# Editing a minibinder against an actinomycete diphosphokinase

The target was 2-amino-4-hydroxy-6-hydroxymethyldihydropteridine diphosphokinase from Actinomycetes.

Target sequence: MRAVISAGSNMEDSRAHLASVRAHFADVLVAASSLYATAPWGKTDQPDFLNQSLLIDAPLSPSQLLHQCQALEAAANRVRIERWGPRTLDVDIVDIEGFTSDDPVLTVPHPRAHLRAFVLAPWLELDPDATLGGERVADLLAGLDAEEREGVRRLED

Starting binder: REPNLDDYTLFPIGEDVDEDEGVFKLAMLVRLPGEFPLVQMADVPFDAEEWAGLSEEEKEARAAELRREAQYEGVEKYLVEREAMLAELAQ

Structure prediction before any mutation:
């Protein structure tokens, strides 16, 4: 099963959290995007949000993949102390090749991917010909307002 | 001891000591050779008052004991989840 995963973290150890996601999928990883950074909403004293997308080919059902993504998120939250912080790690299923679902607990493609430069830009890096719901990811990214597009930047590794 | 930890690859995600609640928390990836890894989380309780009385060196030694116990628990949970996943795929 081929899928696109989007991982994001906004905590001091964000690179380590993203590394745990890559380690989890290492043997089924087709490609990993560069890291992409966005500024936190209205806050200048916090680290940038870091995002990375993965293209995987894993021997999992869609429900099993969701469970793994949720387990990675839970693990990151479970071993940190910050009580007032938001989620330390987000791991989202963006798209699954040949699969769609309107189930509220497993919506595929991700219902908000088309609105998010931090999803579309890394995905376009992984696959210049990618489509979401029959639309080209390149066109979706170009169609976002300038503030959303310019708010994400690719980092050099 | 069973399961033998040496039979598994354990990749640490993170750990934390909740001194107030008396819980050692471990998160890790667990796998058998050639298999897809699973995320496992284990919480091992300890006596918070006893912990508070330990020196820094004693806390490190106690944490190492708790970590090893958490690793055993995590591998046990991995085996249960792995068996359930294999049964699901056989359908």

Every structure and outcome here came from computer prediction, and none was measured.

## 1. V39A

In the binder's third strand, V39 rested against A71 and L72 on a target helix. Predicted affinity with V39A fell far below that of the parent, the best design so far. The mutant had no reliable docked position, perhaps because alanine left a gap that valine had filled.

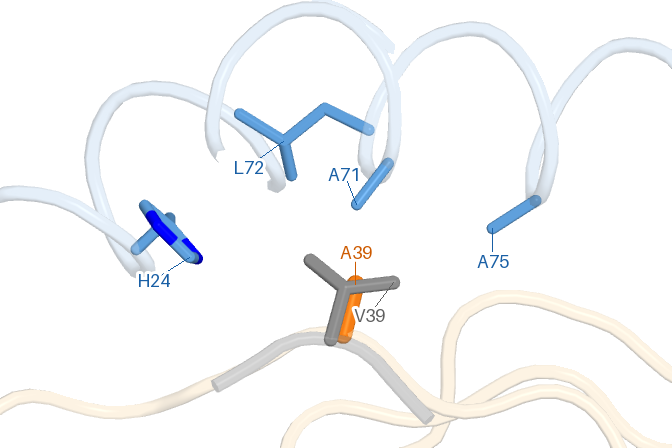
V39A near target A71 and L72, with the old side chain in gray, the new one in orange and target residues in blue. Throughout, dashed lines are the polar contacts of just the one model drawn; the discussion ignores those that don't recur across predictions.

## 2. L29N + V39A

L29, in the binder's second strand, met target A23 and H24, while V39 met A71 and L72. This pair greatly worsened modelled binding and left the docking uncertain. Asparagine is a polar substitute for a greasy contact, but V39A alone had already been very costly, so the effect of L29N remained unknown.

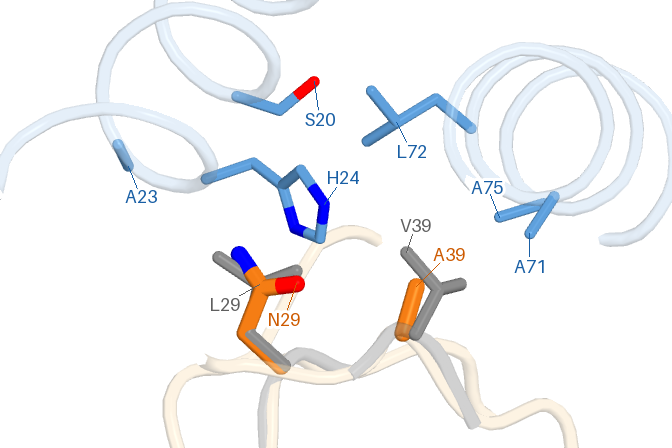
L29N + V39A overlaid on the parent's pose, near target A23, H24, A71 and L72.

## 3. F36M + P37R

Binder loop residue F36 nestled among target H24, F25, V28, L60 and Q68, and its neighbor P37 touched H24. I'd call F36M + P37R a heavy loser for predicted binding. No convincing complex emerged. Losing the flat aromatic ring or the proline's backbone restraint could each have been responsible.

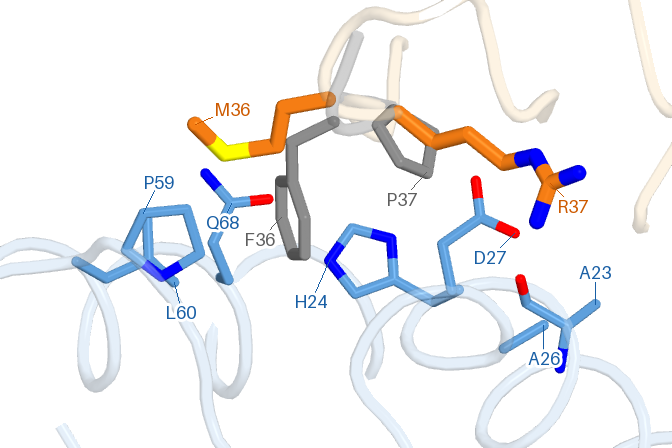
F36M + P37R overlaid on the parent's pose, near target H24, L60 and Q68.

## 4. M41Y + E88R

M41, in the binder's third strand, lay across target A74, A75 and R78, and E88, in its second helix, hydrogen-bonded to target Q64. Put simply, this mutant was predicted to stick much less tightly. Its placement was unreliable. Tyrosine may have crowded the target helix, or the charge reversal may have upset the Q64 contact.

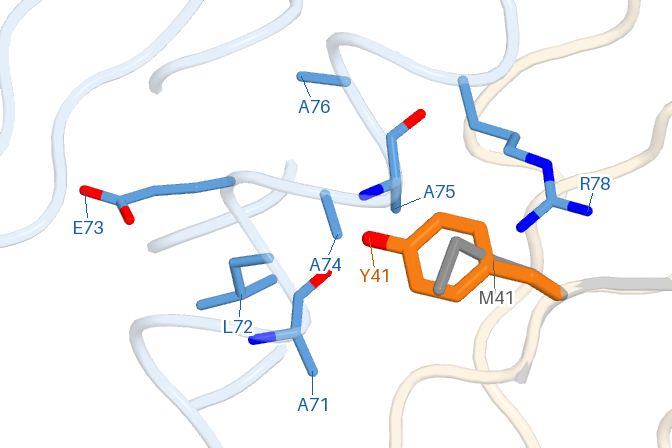
M41Y overlaid on the parent's pose, near target A74, A75 and R78.

## 5. M41S

Here only binder M41 changed, at its spot over target A74, A75 and R78. Predicted affinity for M41S went down. Serine still touched R78 but missed both alanines, and binder D16 lost contact with target I81. A short polar side chain probably could not cover the nonpolar surface that methionine had reached.

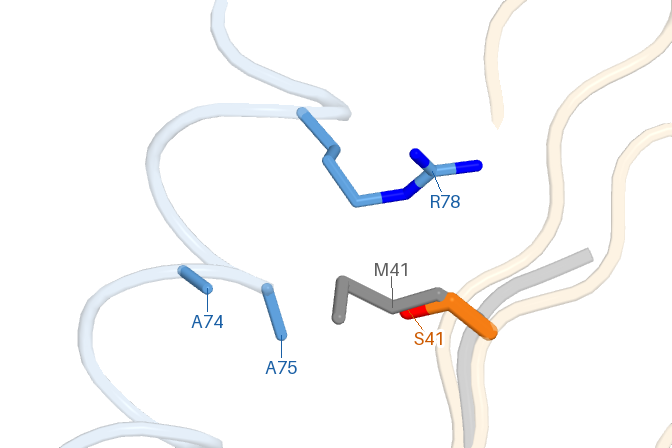
M41S beside target A74, A75 and R78.

## 6. L38T

L38, in the binder's third strand, only grazed target H24 and Q68. L38T strongly disfavored complex formation in the prediction. No dependable binding arrangement was found, which such light contacts did not explain. Leucine may have supported the binder's own fold between F36 and V39.

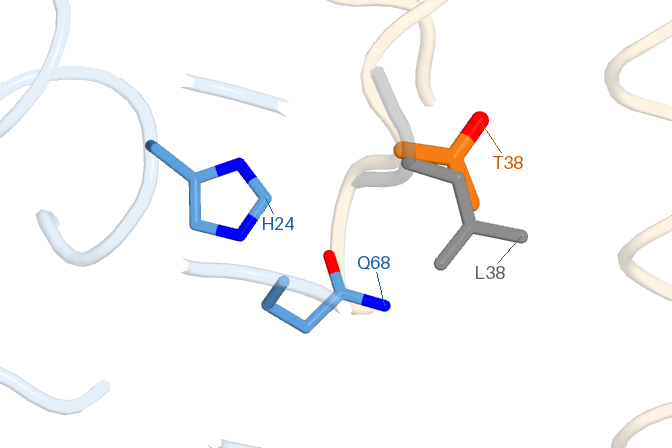
L38T near target H24 and Q68.

## 7. K25Y + M41R

K25, in the binder's second strand, brushed target R78 and V79, while M41 covered A74, A75 and R78. Computed affinity dropped far below the parent's, and the mutant had no trustworthy docking. Arginine at 41 would bring positive charge close to target R78, and tyrosine at 25 would add bulk nearby, but this mutant could not separate the two.

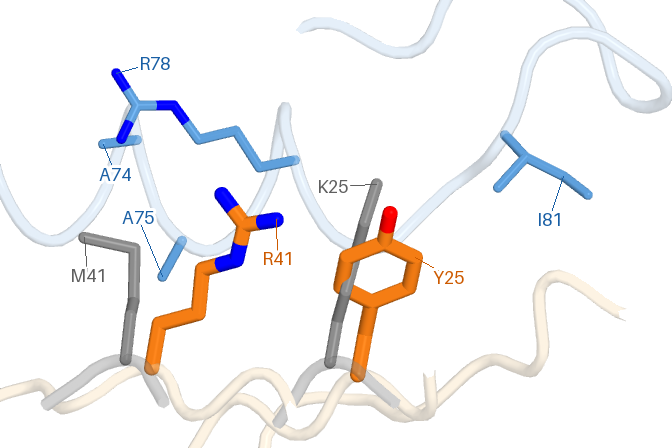
K25Y + M41R near target A74, A75, R78 and I81.

## 8. L26K + A27G

In the binder's second strand, L26 skimmed target V79 and A27 sat against target A75. These replacements together made modelled binding much worse, with the binder's position left in doubt. Glycine removes a methyl contact and tends to destabilize strands, while lysine puts charge where a hydrophobic residue was. Either could have mattered.

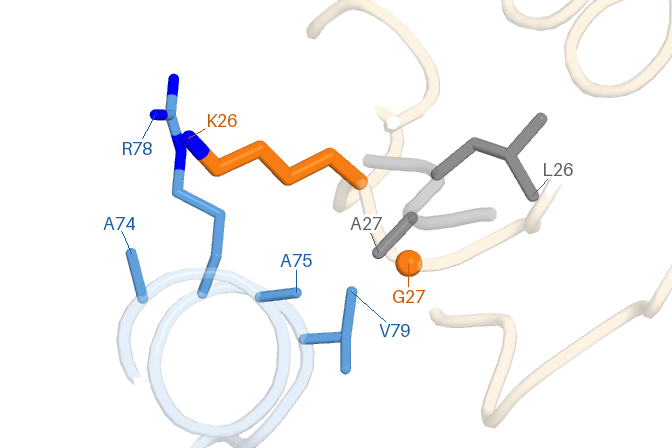
L26K + A27G overlaid on the parent's pose, near target A75 and V79.

## 9. M85W

M85, in the binder's second helix, made only glancing contact with target L60 and Q64. I'd call M85W a winner for predicted binding, and it became the new parent.

Tryptophan settled against L60, Q64 and Q68. Its broad ring probably covered surface that methionine had left underused. That apparently outweighed losing binder D16's contact with target I81 and binder E81's hydrogen bond to target H67.

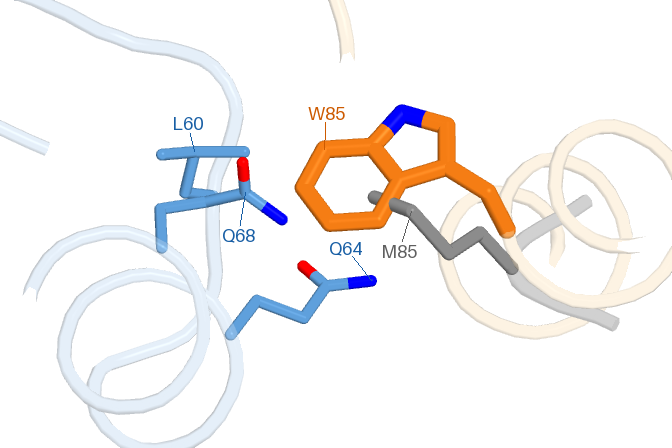
M85W beside target L60, Q64 and Q68.

## 10. M41L

In the new parent, binder M41 still spanned target A74, A75 and R78. M41L was expected to make the binder stick less tightly. Leucine kept A75 and R78 but lost A74, as serine had. Being hydrophobic was apparently not enough, and methionine's longer, unbranched chain seemed to follow the helix surface better.

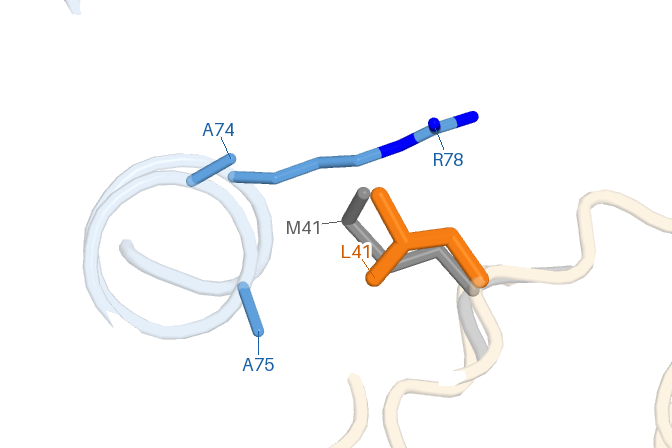
M41L beside target A74, A75 and R78.

## 11. V39M

Binder V39, against target A71 and L72, was replaced with a longer hydrophobic residue. Predicted affinity for V39M went down sharply, and no credible docking remained. With both alanine and methionine faring badly, the site seemed to need valine's compact shape. Valine's preference for strands may also have counted.

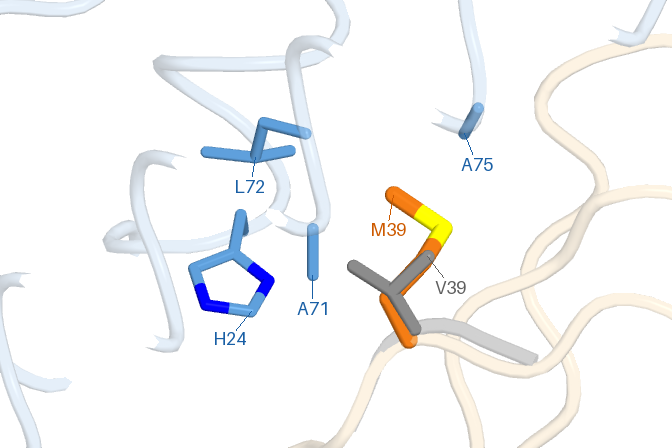
V39M near target H24, A71, L72 and A75.

## 12. F36I

This replacement changed binder F36 alone, in its niche among target H24, F25, V28, L60 and Q68. F36I heavily disfavored the modelled complex, whose arrangement became uncertain. Isoleucine is hydrophobic but shorter and branched near the backbone, so it probably could not substitute for a flat ring.

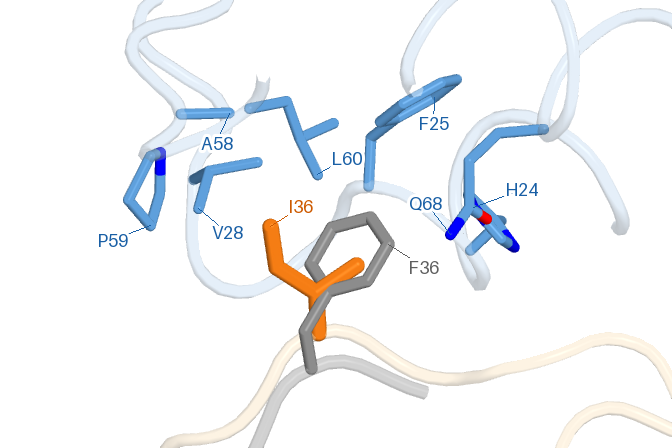
F36I near target H24, F25, V28, L60 and Q68.

## 13. M41R

Arginine was now tried alone in place of binder M41, which lay over target A74, A75 and R78. Predicted affinity was greatly diminished versus the parent, and the binder could not be placed with confidence. Arginine has the reach, but its charged tip was likely a poor match for two alanines and another arginine.

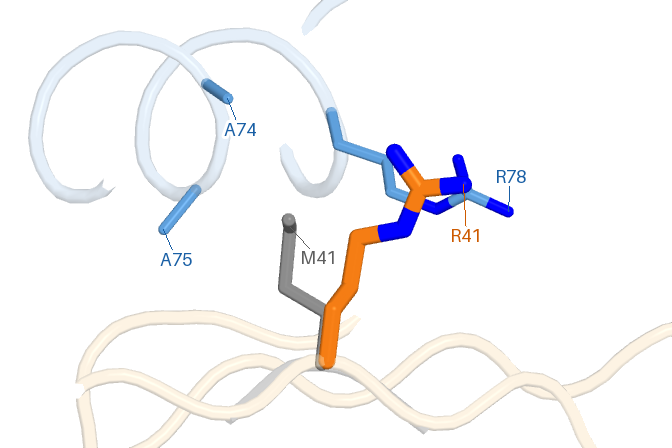
M41R overlaid on the parent's pose, near target A74, A75 and R78.

## 14. F36Y

Consider F36Y, which added a hydroxyl to the binder ring lying among target H24, F25, V28, L60 and Q68. It worsened modelled binding, though less severely than F36I.

Tyrosine gained a hydrogen bond to H24 and kept the other contacts except F25. Keeping the ring probably preserved the docking, while the hydroxyl may have shifted it from its best fit. A new hydrogen bond did not guarantee a gain.

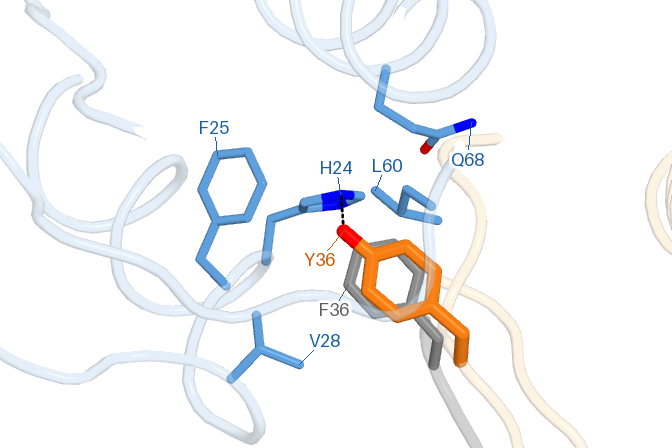
F36Y among target H24, F25, V28, L60 and Q68.

## 15. K25Y

Binder K25, which lightly touched target R78 and V79, was changed on its own. I'd call K25Y a big loser for predicted binding. The mutant lacked a believable docked structure, so both replacements from mutant 7 had now proved costly alone. Lysine's faint contacts did not explain this, though a rigid ring may have fitted poorly where a flexible chain could bend away.

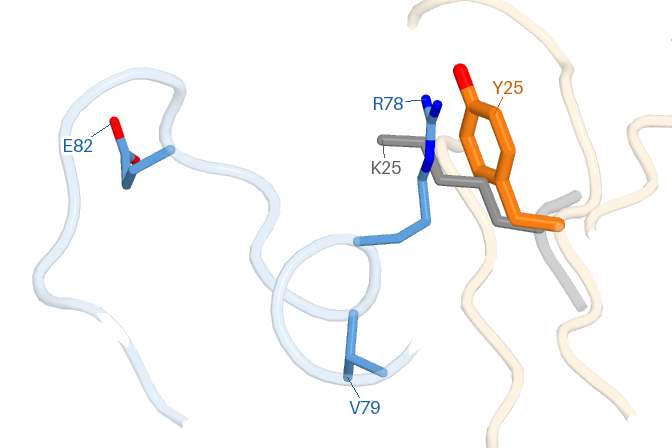
K25Y near target R78, V79 and E82.

## 16. P12I + L32I

Neither P12, in the binder's first strand, nor L32, in a binder loop, had lasting contact with the target. Put simply, P12I + L32I was predicted to make the binder stick more tightly. Both were carried forward with W85.

The isoleucines made no steady target contacts either. However, binder F11 gained contact with target S20, while binder L89 reached target Q64 and W85 formed a backbone hydrogen bond with it. Replacing proline may have made the strand more regular, but neither change was tested alone.

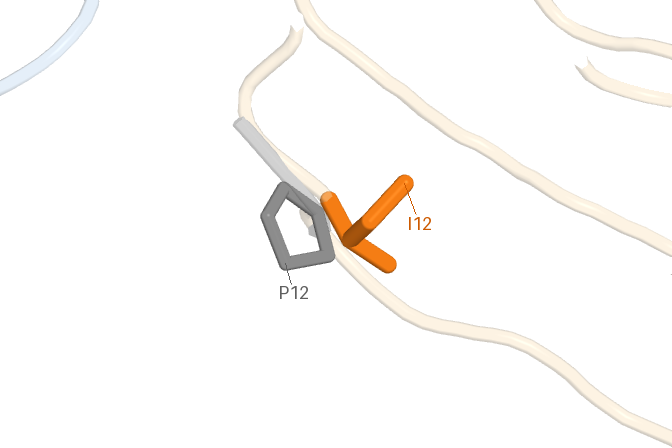
P12I, with no target residue close enough to be drawn.

## 17. V17P

V17, in the binder's first strand, also had no persistent target contact. Predicted affinity for V17P went up, and this mutant became the parent.

Proline made no steady contact itself, but the flanking binder residues D16 and D18 both formed salt bridges with target R83. Its restricted backbone may have turned those acids toward the arginine. The gain came despite binder F36 losing target V28, and the recent W85 hydrogen bond and L89 contact with target Q64 disappearing.

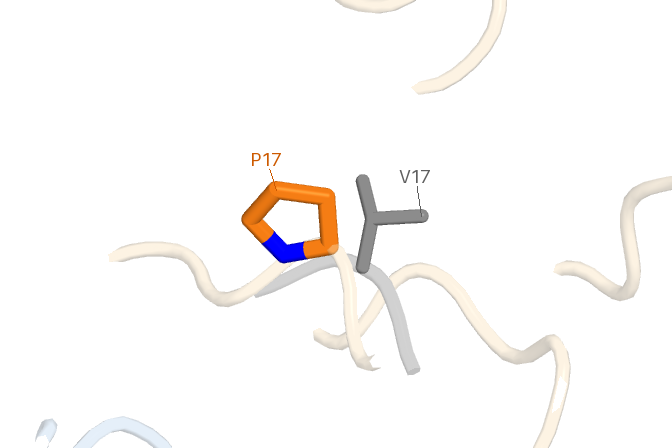
V17P, with no target residue near enough to be shown.

## 18. I13Y

I13, in the binder's first strand, leaned on target S20. I13Y strongly disfavored complex formation in the prediction, so the parent was kept.

Tyrosine reached L72 and A75 as well as S20, and binder F36 regained target V28. But binder F11 lost S20, D16 lost its salt bridge with target R83, and K25 was no longer near that arginine's like charge. The larger ring may have displaced the strand, costing more than its added contacts were worth.

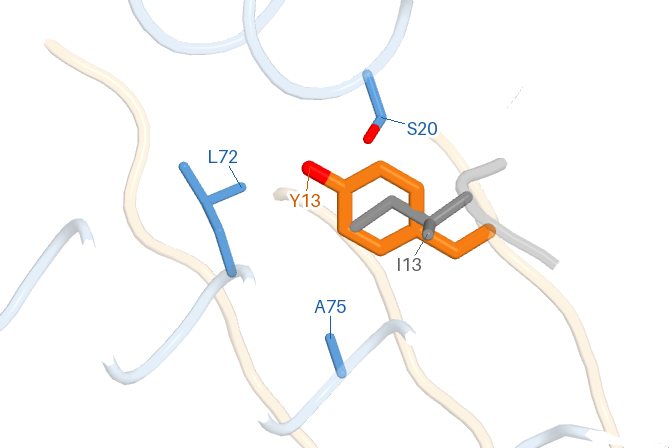
I13Y beside target S20, L72 and A75.

## The final design

The best design was mutant 17, carrying P12I + V17P + L32I + M85W. Its predicted binding was far better than the starting binder's, and its interface was modelled with confidence.

Final binder: REPNLDDYTLFIIGEDPDEDEGVFKLAMLVRIPGEFPLVQMADVPFDAEEWAGLSEEEKEARAAELRREAQYEGVEKYLVEREAWLAELAQ

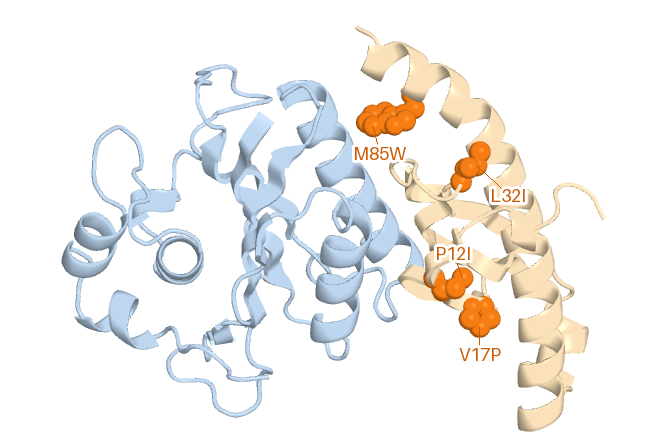
The whole final complex, with the target in pale blue, the binder in pale orange and the changed side chains as orange spheres.

## What this target wants

The predictions favored a closely fitted, mostly nonpolar face against the target's helices. On the binder, that meant phenylalanine at 36 against target H24, F25 and Q68, compact valine at 39 against A71 and L72, and long, uncharged methionine at 41 across A74, A75 and R78. Tryptophan at 85 added coverage of target L60, Q64 and Q68, and isoleucine suited 13 better than tyrosine. Binder F11, A27, L29 and P37 also made contacts, though none was tested alone.

Around that face, the favored design paired opposite charges: binder D16 and D18 with target R83, binder D43 with target R78, and binder R31 with target D27. Residues without steady contacts mattered too, with proline favored at binder position 17 and the isoleucines at 12 and 32 favored as a pair.

The predictions argued against resizing binder V39, removing or hydroxylating the F36 ring, shortening or charging M41, and putting tyrosine at 13 or 25. Light contact did not make a position safe to change, as L38T and K25Y showed.